# Side-chain preferences at the strand edges of a DUF5050 domain

The binder covers a surface made mostly of β-strands on a DUF5050 domain-containing protein from *Fonticella tunisiensis*, where exposed backbone runs beside nonpolar side chains and polar loops. The starting design is a 66-residue minibinder.

Target sequence: MLWTDCIDNQGYYIIYDLNTSEIKKYKSEFRYPGYARLSNNKIYSINFHDFSSWRTNELGVYDLSTGKYTRIKSEHINGFNVYKDTVCVKSNEDLLEIYKNENGEIHQVKNLTEISRIDSISFSHKGDLIVGRDALTPDSNAEIYLLDIKYIIKD

Starting binder sequence: LEYRLYDDDGRLELTLELYRDDDGDIVLVIANAAKRNVYLVKGIYYNPETGITRIRYSKRPKRRRR

Folding the sequences together gives this model.
């Protein structure tokens, strides 16, 4: 179980091992690490230095095995999800950006322009990317896009 | 066709299913532990160049009496 907290102006990642009842705290470089997701022994989060600044957010990854933090993207982070070492980010420009974490080296592998006005980003248990677009009105249609990440990222 | 989505704690958050019902309609079922909604599919489009499948569905749940 993973969550984040701010204690005495210090941001933390907090992991509770349900099997051992052990609690581990890891200091963040940021006062307010948020939206944390654990994947492949790494914590991905949207991070803030202060309460009021949406422009100072950044998406980054904290590697539990090394204790090193790496920035993925600064600004325009409206949501993300992760599956293994693949990170999918919703930007302010209605673009879906895909990043890969290869041993601590982060690079953008795809910029999808085929899907706009994204409401939700999810991965299935098999790693399929599921993107939702809600209906604009009760009388219009909603949409779901199903993407095979392996097919989209062919490198 | 079934997709299972799990939350950050590994719990099943919801399922997505596509099938043809007894009326001959293609339906999208979105379900979690509390509720199950059945939506009428208006179109399914696959782009083989991108591998992207787009499913259009009505936000008004289809209700069946069987």
């Amino acid at each position: 179980m993973l969550w984040t907290d701010c204690i005495d102006n210090q941001g933390y990642y907090i992991i509770y091992d349900l099997n051992t009842s052990e609690i581990k705290k890891y200091k963040s470089e940021f006062r307010y690490p948020g939206y944390a997701r654990l994947s492949n022994n790494k914590i991905y989060s949207i991070n803030f230095h202060d309460f009021s600044s949406w422009r100072t957010n950044e998406l980054g990854v904290y590697d539990l095995s090394t204790g090193k933090y790496t920035r993925i993207k600064s600004e325009h982070i409206n949501g993300f999800n992760v599956y293994k070492d693949t990170v999918c980010v919703k930007s302010n420009e209605d673009l879906l950006e895909i990043y890969k974490n290869e041993n601590g080296e982060i690079h953008q592998v795809k910029n999808l322009t085929e899907i706009s006005r994204i409401d939700s980003i999810s991965f299935s248990h098999k790693g399929d990317l599921i993107v939702g677009r809600d209906a604009l009105t009760p009388d219009s249609n909603a949409e779901i896009y199903l993407l095979d990440i392996k097919y989209i990222i062919k490198d | 066709l079934e997709y299972r989505l799990y939350d950050d704690d590994g719990r099943l958050e919801l399922t997505l299913e596509l099938y043809r019902d007894d009326d001959g309609d293609i339906v999208l079922v979105i379900a979690n532990a509390a509720k199950r909604n059945v939506y009428l599919v208006k179109g399914i489009y696959y782009n083989p160049e991108t591998g992207i499948t787009r499913i259009r569905y009505s936000k008004r749940p289809k209700r069946r009496r069987r």

Binder strand 5 pairs with target A142, I144 and L146, while strand 1 lies over target S122, H125 and I130. All structures and changes in binding are computed predictions, with no measurement to confirm them. Each variant is built on and compared with the current lead, initially the starting design. Edits always name binder residues.

## Strand 1 and the loop that follows

The first variant is Y3L/L5F/D8E/Y57K. Binder Y3 rests on target D128, I130 and L146, L5 on S122 and I130, and Y57 on A142 through I144, while D8 forms a salt bridge with target R37. The combination is computed to be strongly unfavorable. No reliable pose emerges, so the cause is uncertain, though removing tyrosines from both interface strands could be costly.

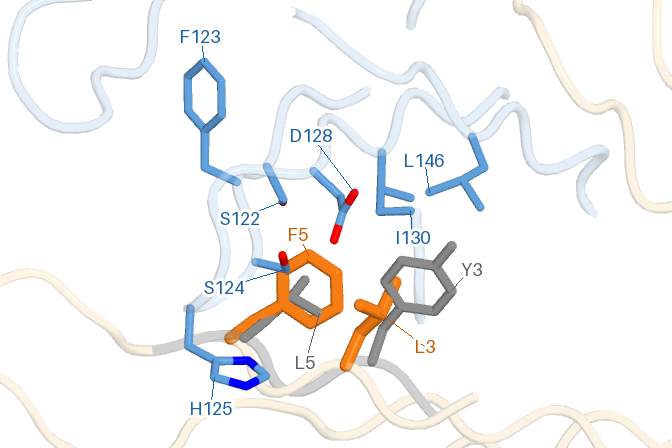
Y3L and L5F near target S122, D128, I130 and L146, with old side chains gray, new ones orange and target residues blue. Only one of the repeated predictions is pictured each time, with dashes for its possible hydrogen bonds; the text follows the consensus of the predictions, so the two can differ.

L5V/D8S shortens the leucine over target S122 and I130 and removes the aspartate paired with R37. This is computed to be favorable and becomes the current lead. V5 keeps only the S122 contact, and S8 grazes target L38. Valine's preference for strands may help, and the salt bridge appears dispensable.

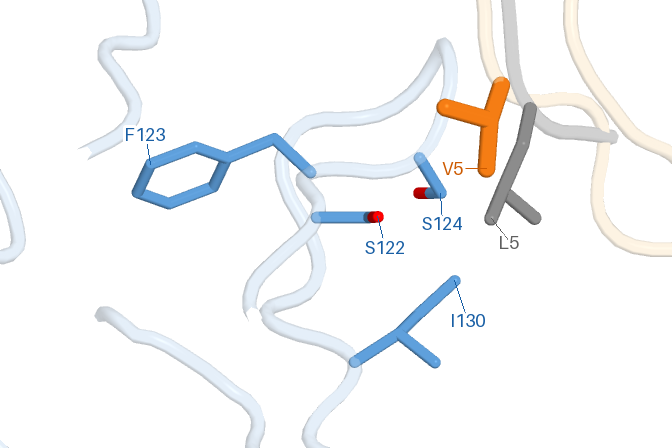
L5V beside target S122, F123 and I130.

## Strand 5 and the neighboring sheet

Y19R/R54Y changes Y19, which has no lasting target contact, and R54, which lies on target E143 and Y145 and forms a salt bridge with E143. Predicted binding is essentially unchanged, and the current lead stays. Y54 covers the same residues and hydrogen bonds to E143, apparently substituting for the charge pair. R19 remains out of contact.

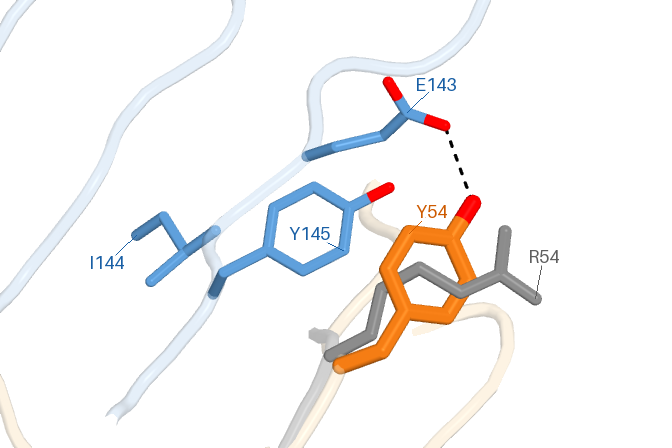
R54Y beside target E143 and Y145.

L14M/G43E/R54Y/S58G repeats the edit over target E143 and Y145. Binder L14 and G43 have no steady contacts, and S58 brushes target N141. The set is computed to be favorable, and all four edits carry forward. Y54 again bonds to E143, M14 just reaches target S122, and binder K42 gains a hydrogen bond to N141, although K59 loses its salt bridge with target D134. E43 makes no steady contact, and no single edit can be credited.

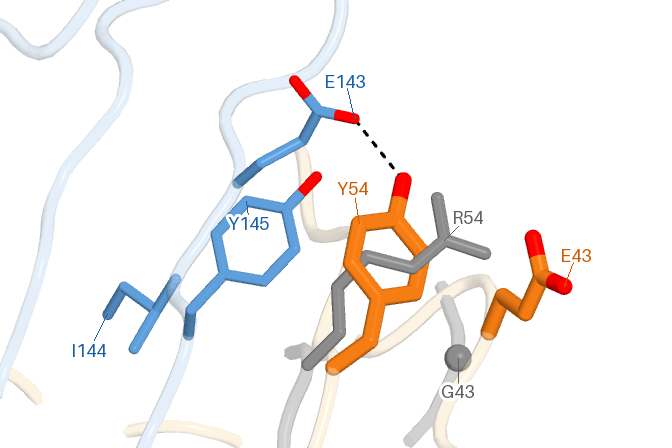
R54Y and G43E, with target E143, I144 and Y145.

## The face around target S122 and H125

V5I/M14Q alters the valine that sits on target S122 and the methionine that skims it. The computed effect is neutral, so neither edit is kept. I5 extends to target I130, while Q14 loses contact. These changes may cancel, or reaching I130 from position 5 may simply add little.

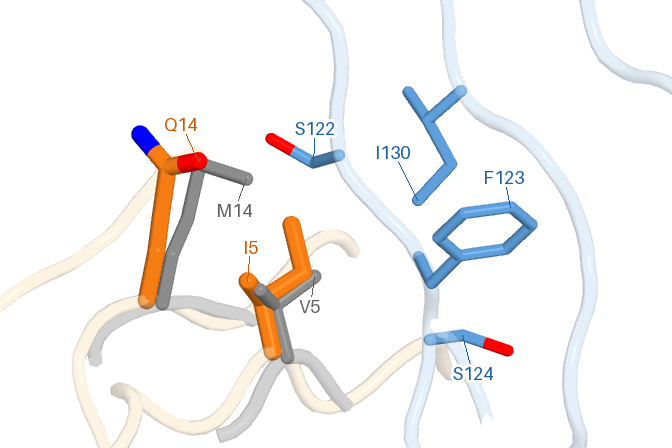
V5I and M14Q near target S122 and I130.

Y3S/Y6Q replaces the rings lying on target S124, D128 and L146 (Y3) and on H125 (Y6). The pair is computed to be unfavorable. The binder shifts, leaving S3 without a steady partner and Q6 faintly touching target L2 and W3. Binder R4 also loses its backbone pairing with H125, and V5 leaves S122, suggesting that one or both rings hold strand 1 in place.

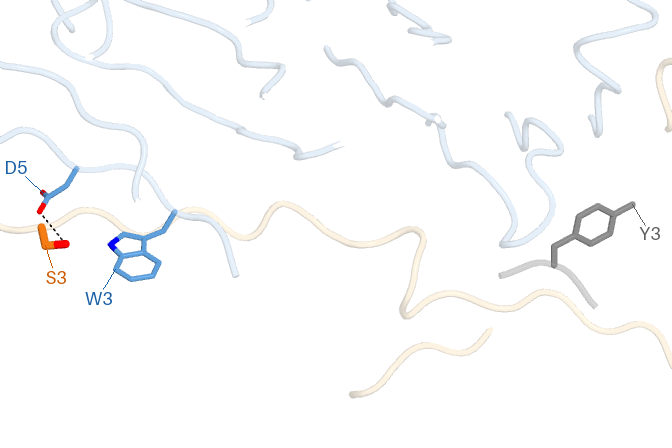
Y3S near target W3 and D5, with the old binder laid onto the new pose.

## The strand from target N141 to L147

In K42Q/I55N, the original lysine hydrogen bonds to target N141, and the isoleucine pairs with the I144 backbone while resting on L146. The outcome is computed to be strongly unfavorable, with no dependable pose. Asparagine probably suits this leucine contact poorly, though losing the lysine may also matter.

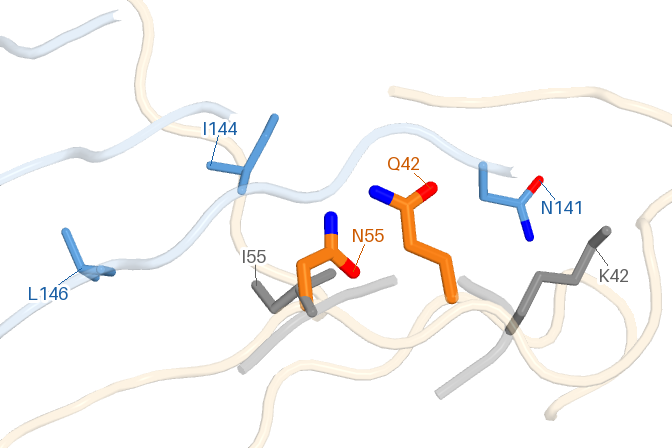
I55N and K42Q with target N141, I144 and L146.

L16D/Y46L/T53L/R56Y spans several strands. Binder L16 lightly touches target I130 and I144, Y46 grazes Y151, T53 pairs with the L146 backbone, and R56 lies on N141 and E143. Together the edits are computed to be highly unfavorable, and the pose is unresolved. A carboxylate facing isoleucines is one plausible cause, since burying charge is expensive.

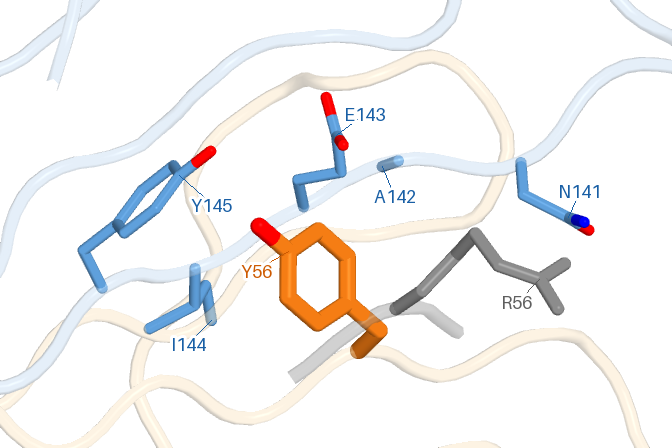
R56Y near target N141 and E143, with the variant laid onto the earlier design's pose.

L28Y/I55T enlarges a residue that just reaches target I144 and makes the side chain over L146 smaller and more polar. This is computed to be strongly unfavorable, again without a trustworthy pose. Threonine keeps isoleucine's branching, so branching alone may be insufficient, but crowding by Y28 is also possible.

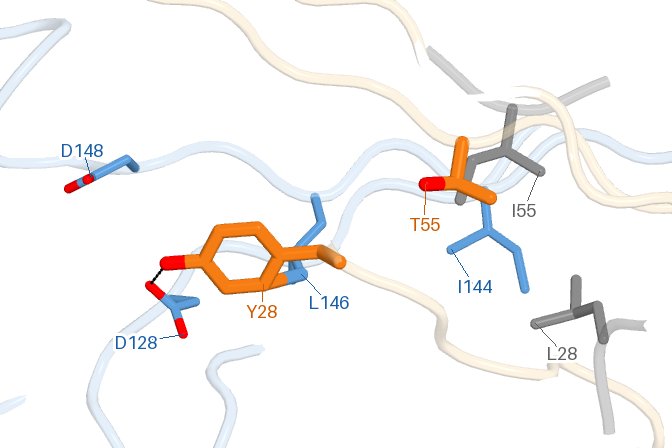
I55T and L28Y near target I144 and L146.

I52L/Y57R changes both ends of strand 5, where I52 contacts target Y145 and Y57 covers A142, E143 and I144. The computed effect is large and unfavorable. L52 spreads onto target L112, E114, I115 and L147, whereas R57 retains only its packing and backbone bond with A142. Lost ring coverage may outweigh the broader contact at position 52.

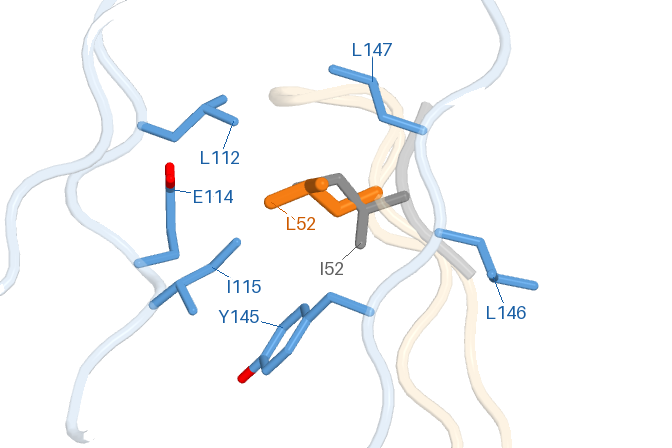
I52L among target L112, E114, I115, Y145 and L147.

Y19F/I52K/T53Y/Y57F revisits the residues on target Y145 (I52) and A142 through I144 (Y57), along with the noncontacting Y19 and with T53, which pairs with target L146. The variant is computed to be markedly unfavorable. F57 preserves the tyrosine's contacts, Y53 adds packing on L146, and K52 trades Y145 for L147 and a salt bridge with target E114. These contacts offer no clear explanation for so large a decline.

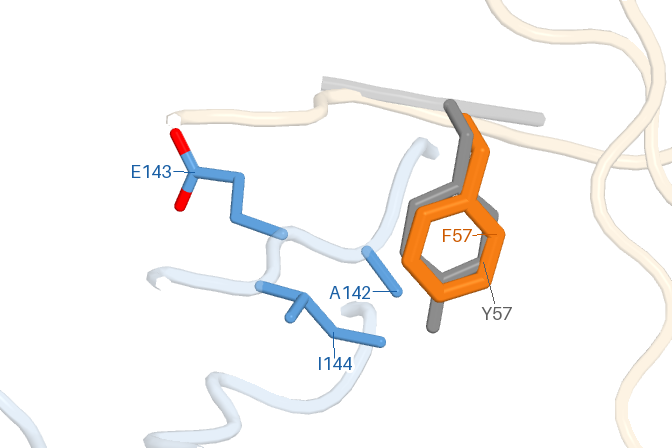
Y57F against target A142, E143 and I144.

Y54F/R56K removes the hydroxyl bonded to target E143 and swaps the arginine lying on N141 and E143. Computed binding stays about level, and the current lead is retained. F54 still covers E143 and target Y145, while K56 touches only N141. The hydrogen bond at position 54 thus seems optional.

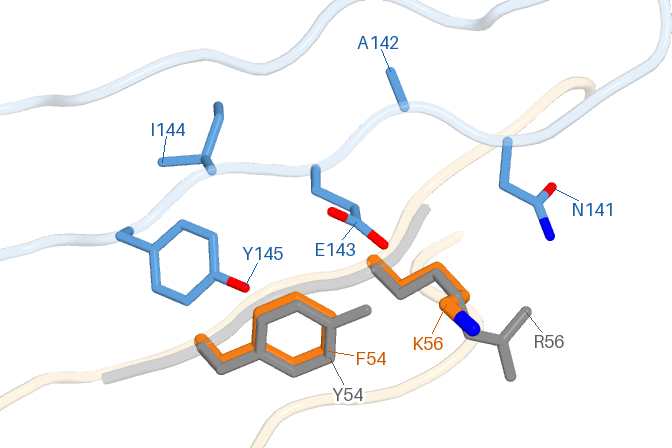
Y54F and R56K beside target N141, E143 and Y145.

## The target's N-terminus and the flanking contacts

D9N/K42M neutralizes an aspartate that brushes target M1 and L2 and the lysine bonded to N141. It is computed to be strongly unfavorable, and no credible pose is found. Methionine cannot supply the lysine's hydrogen bond, and asparagine may suit the target's amino end less well than aspartate.

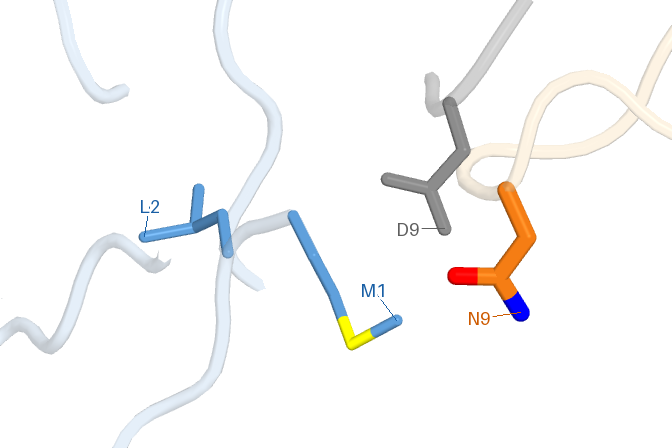
D9N near target M1 and L2, with the variant laid onto the earlier design's pose.

R4Y/V5T/L16P/I55T alters R4, which hydrogen bonds to and lies against target H125, along with the nonpolar residues at target S122 (V5), I130 and I144 (L16), and L146 (I55). The set is computed to be severely unfavorable and gives no reliable pose. Proline may disrupt binder strand 2, while the threonines make the contact face more polar.

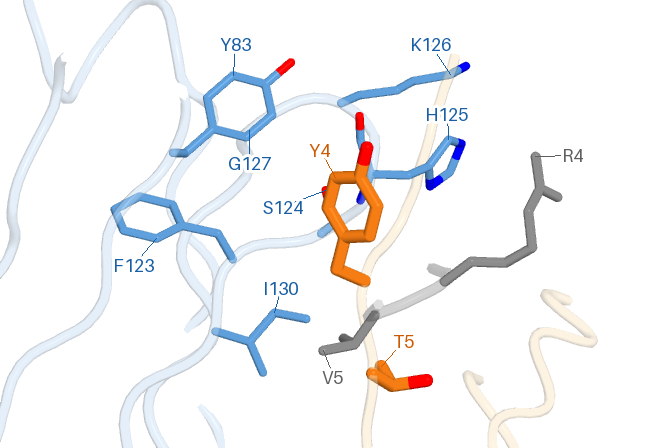
R4Y and V5T near target F123, H125 and I130, with the variant laid onto the earlier design's pose.

## The binder's periphery and inner strands

L1M/A33P edits the binder's first residue and a loop position, neither in steady contact with the target. The result is computed to be favorable, making this the current lead. Both new residues remain out of contact, but V5 now packs against target F123 and S8 against L38. The effect is presumably indirect, perhaps through proline stiffening the loop.

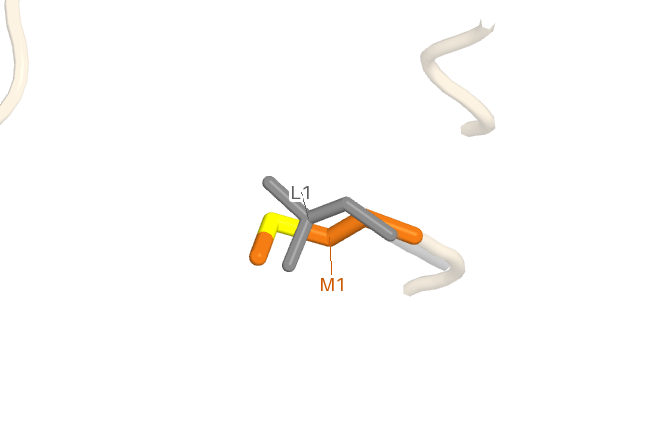
L1M, with no target residue close enough to be drawn.

L28F/T50I enlarges residues that lightly touch target I144 (L28) and E114 and I152 (T50). The change is computed to be unfavorable. F28 presses on I144, I50 skims target Y151 and I152, and binder G51 gains a backbone bond to D148, but V5 loses F123. Added bulk may displace strand 1 slightly.

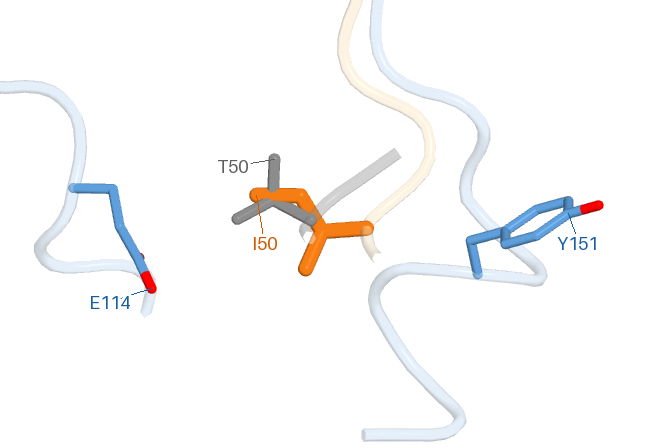
T50I near target E114 and Y151.

## Contacts at target H125, A142 and I130

R4P/Y57I replaces the arginine bonded to target H125 and the tyrosine spanning A142 through I144. This proves strongly unfavorable in the computation. Backbone pairing survives at both sites, but I57 reaches only A142, and binder contacts with target M1, L38 and F123 fade. Isoleucine seems too short to replace the ring, and proline may distort strand 1.

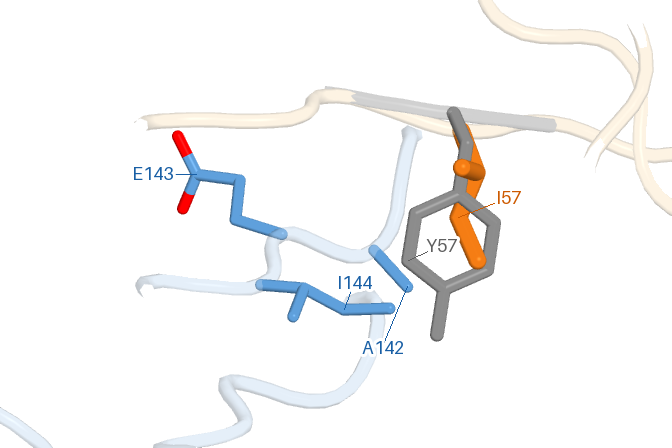
Y57I beside target A142, E143 and I144.

R4E/D9T/R11V/Y57V changes the same residues at target H125 and A142 through I144, plus D9, now bonded to the backbone of target M1 and L2, and R11, which grazes M1. It is computed to be highly unfavorable. E4 keeps only backbone pairing, T9 and V11 lose contact, and V57 leaves E143 and I144 despite a new backbone bond to N141. Backbone bonds apparently cannot compensate for these side-chain losses.

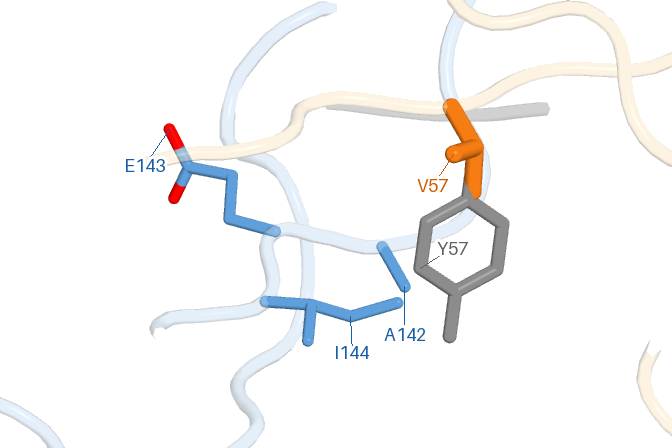
Y57V beside target A142, E143 and I144.

L16E/G58A changes the leucine resting on target I130 and the glycine skimming N141. The pair is computed to be strongly unfavorable. E16 makes only faint contact with I130 and target I144, while A58 packs on N141 and binder K42 loses its bond there. Charge beside the isoleucines is a likely cost, consistent with the L16D variant, although alanine may contribute.

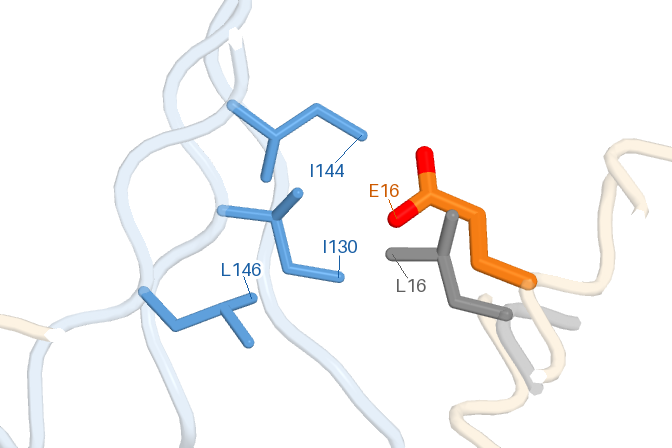
L16E near target I130, I144 and L146.

## What the predictions favor at this surface

The best design carries L1M/L5V/D8S/L14M/A33P/G43E/R54Y/S58G. Its modelled interface is confident, and its predicted binding is far better than that of the starting design.

Final binder sequence: MEYRVYDSDGRLEMTLELYRDDDGDIVLVIANPAKRNVYLVKEIYYNPETGITYIRYGKRPKRRRR

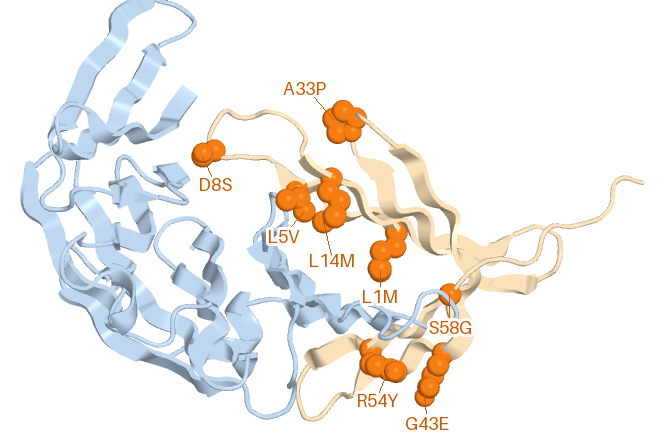
The final complex, with the target pale blue, the binder pale orange and side chains that differ from the start as orange spheres.

The predictions favor backbone pairing from binder positions 53, 55 and 57 to target L146, I144 and A142, and from position 4 to H125. Around these bonds, they favor nonpolar I55 on target L146, L16 on I130 and I52 on Y145, with tyrosine at 57 covering A142 through I144. On strand 1, tyrosines at 3 and 6, arginine at 4, and valine or isoleucine at 5 suit the face around target S122 and H125. Binder K42 and D9 supply hydrogen bonds to target N141 and the N-terminal backbone.

Binder position 54 accepts arginine, tyrosine or phenylalanine, and the salt bridges to target R37 and E143 appear unnecessary. Because every variant combines edits, these individual preferences are inferences. The predictions argue against charge or proline at 16, polar residues at 55, nonaromatic residues at 57, and bulkier residues at 28, even where a variant gains contacts.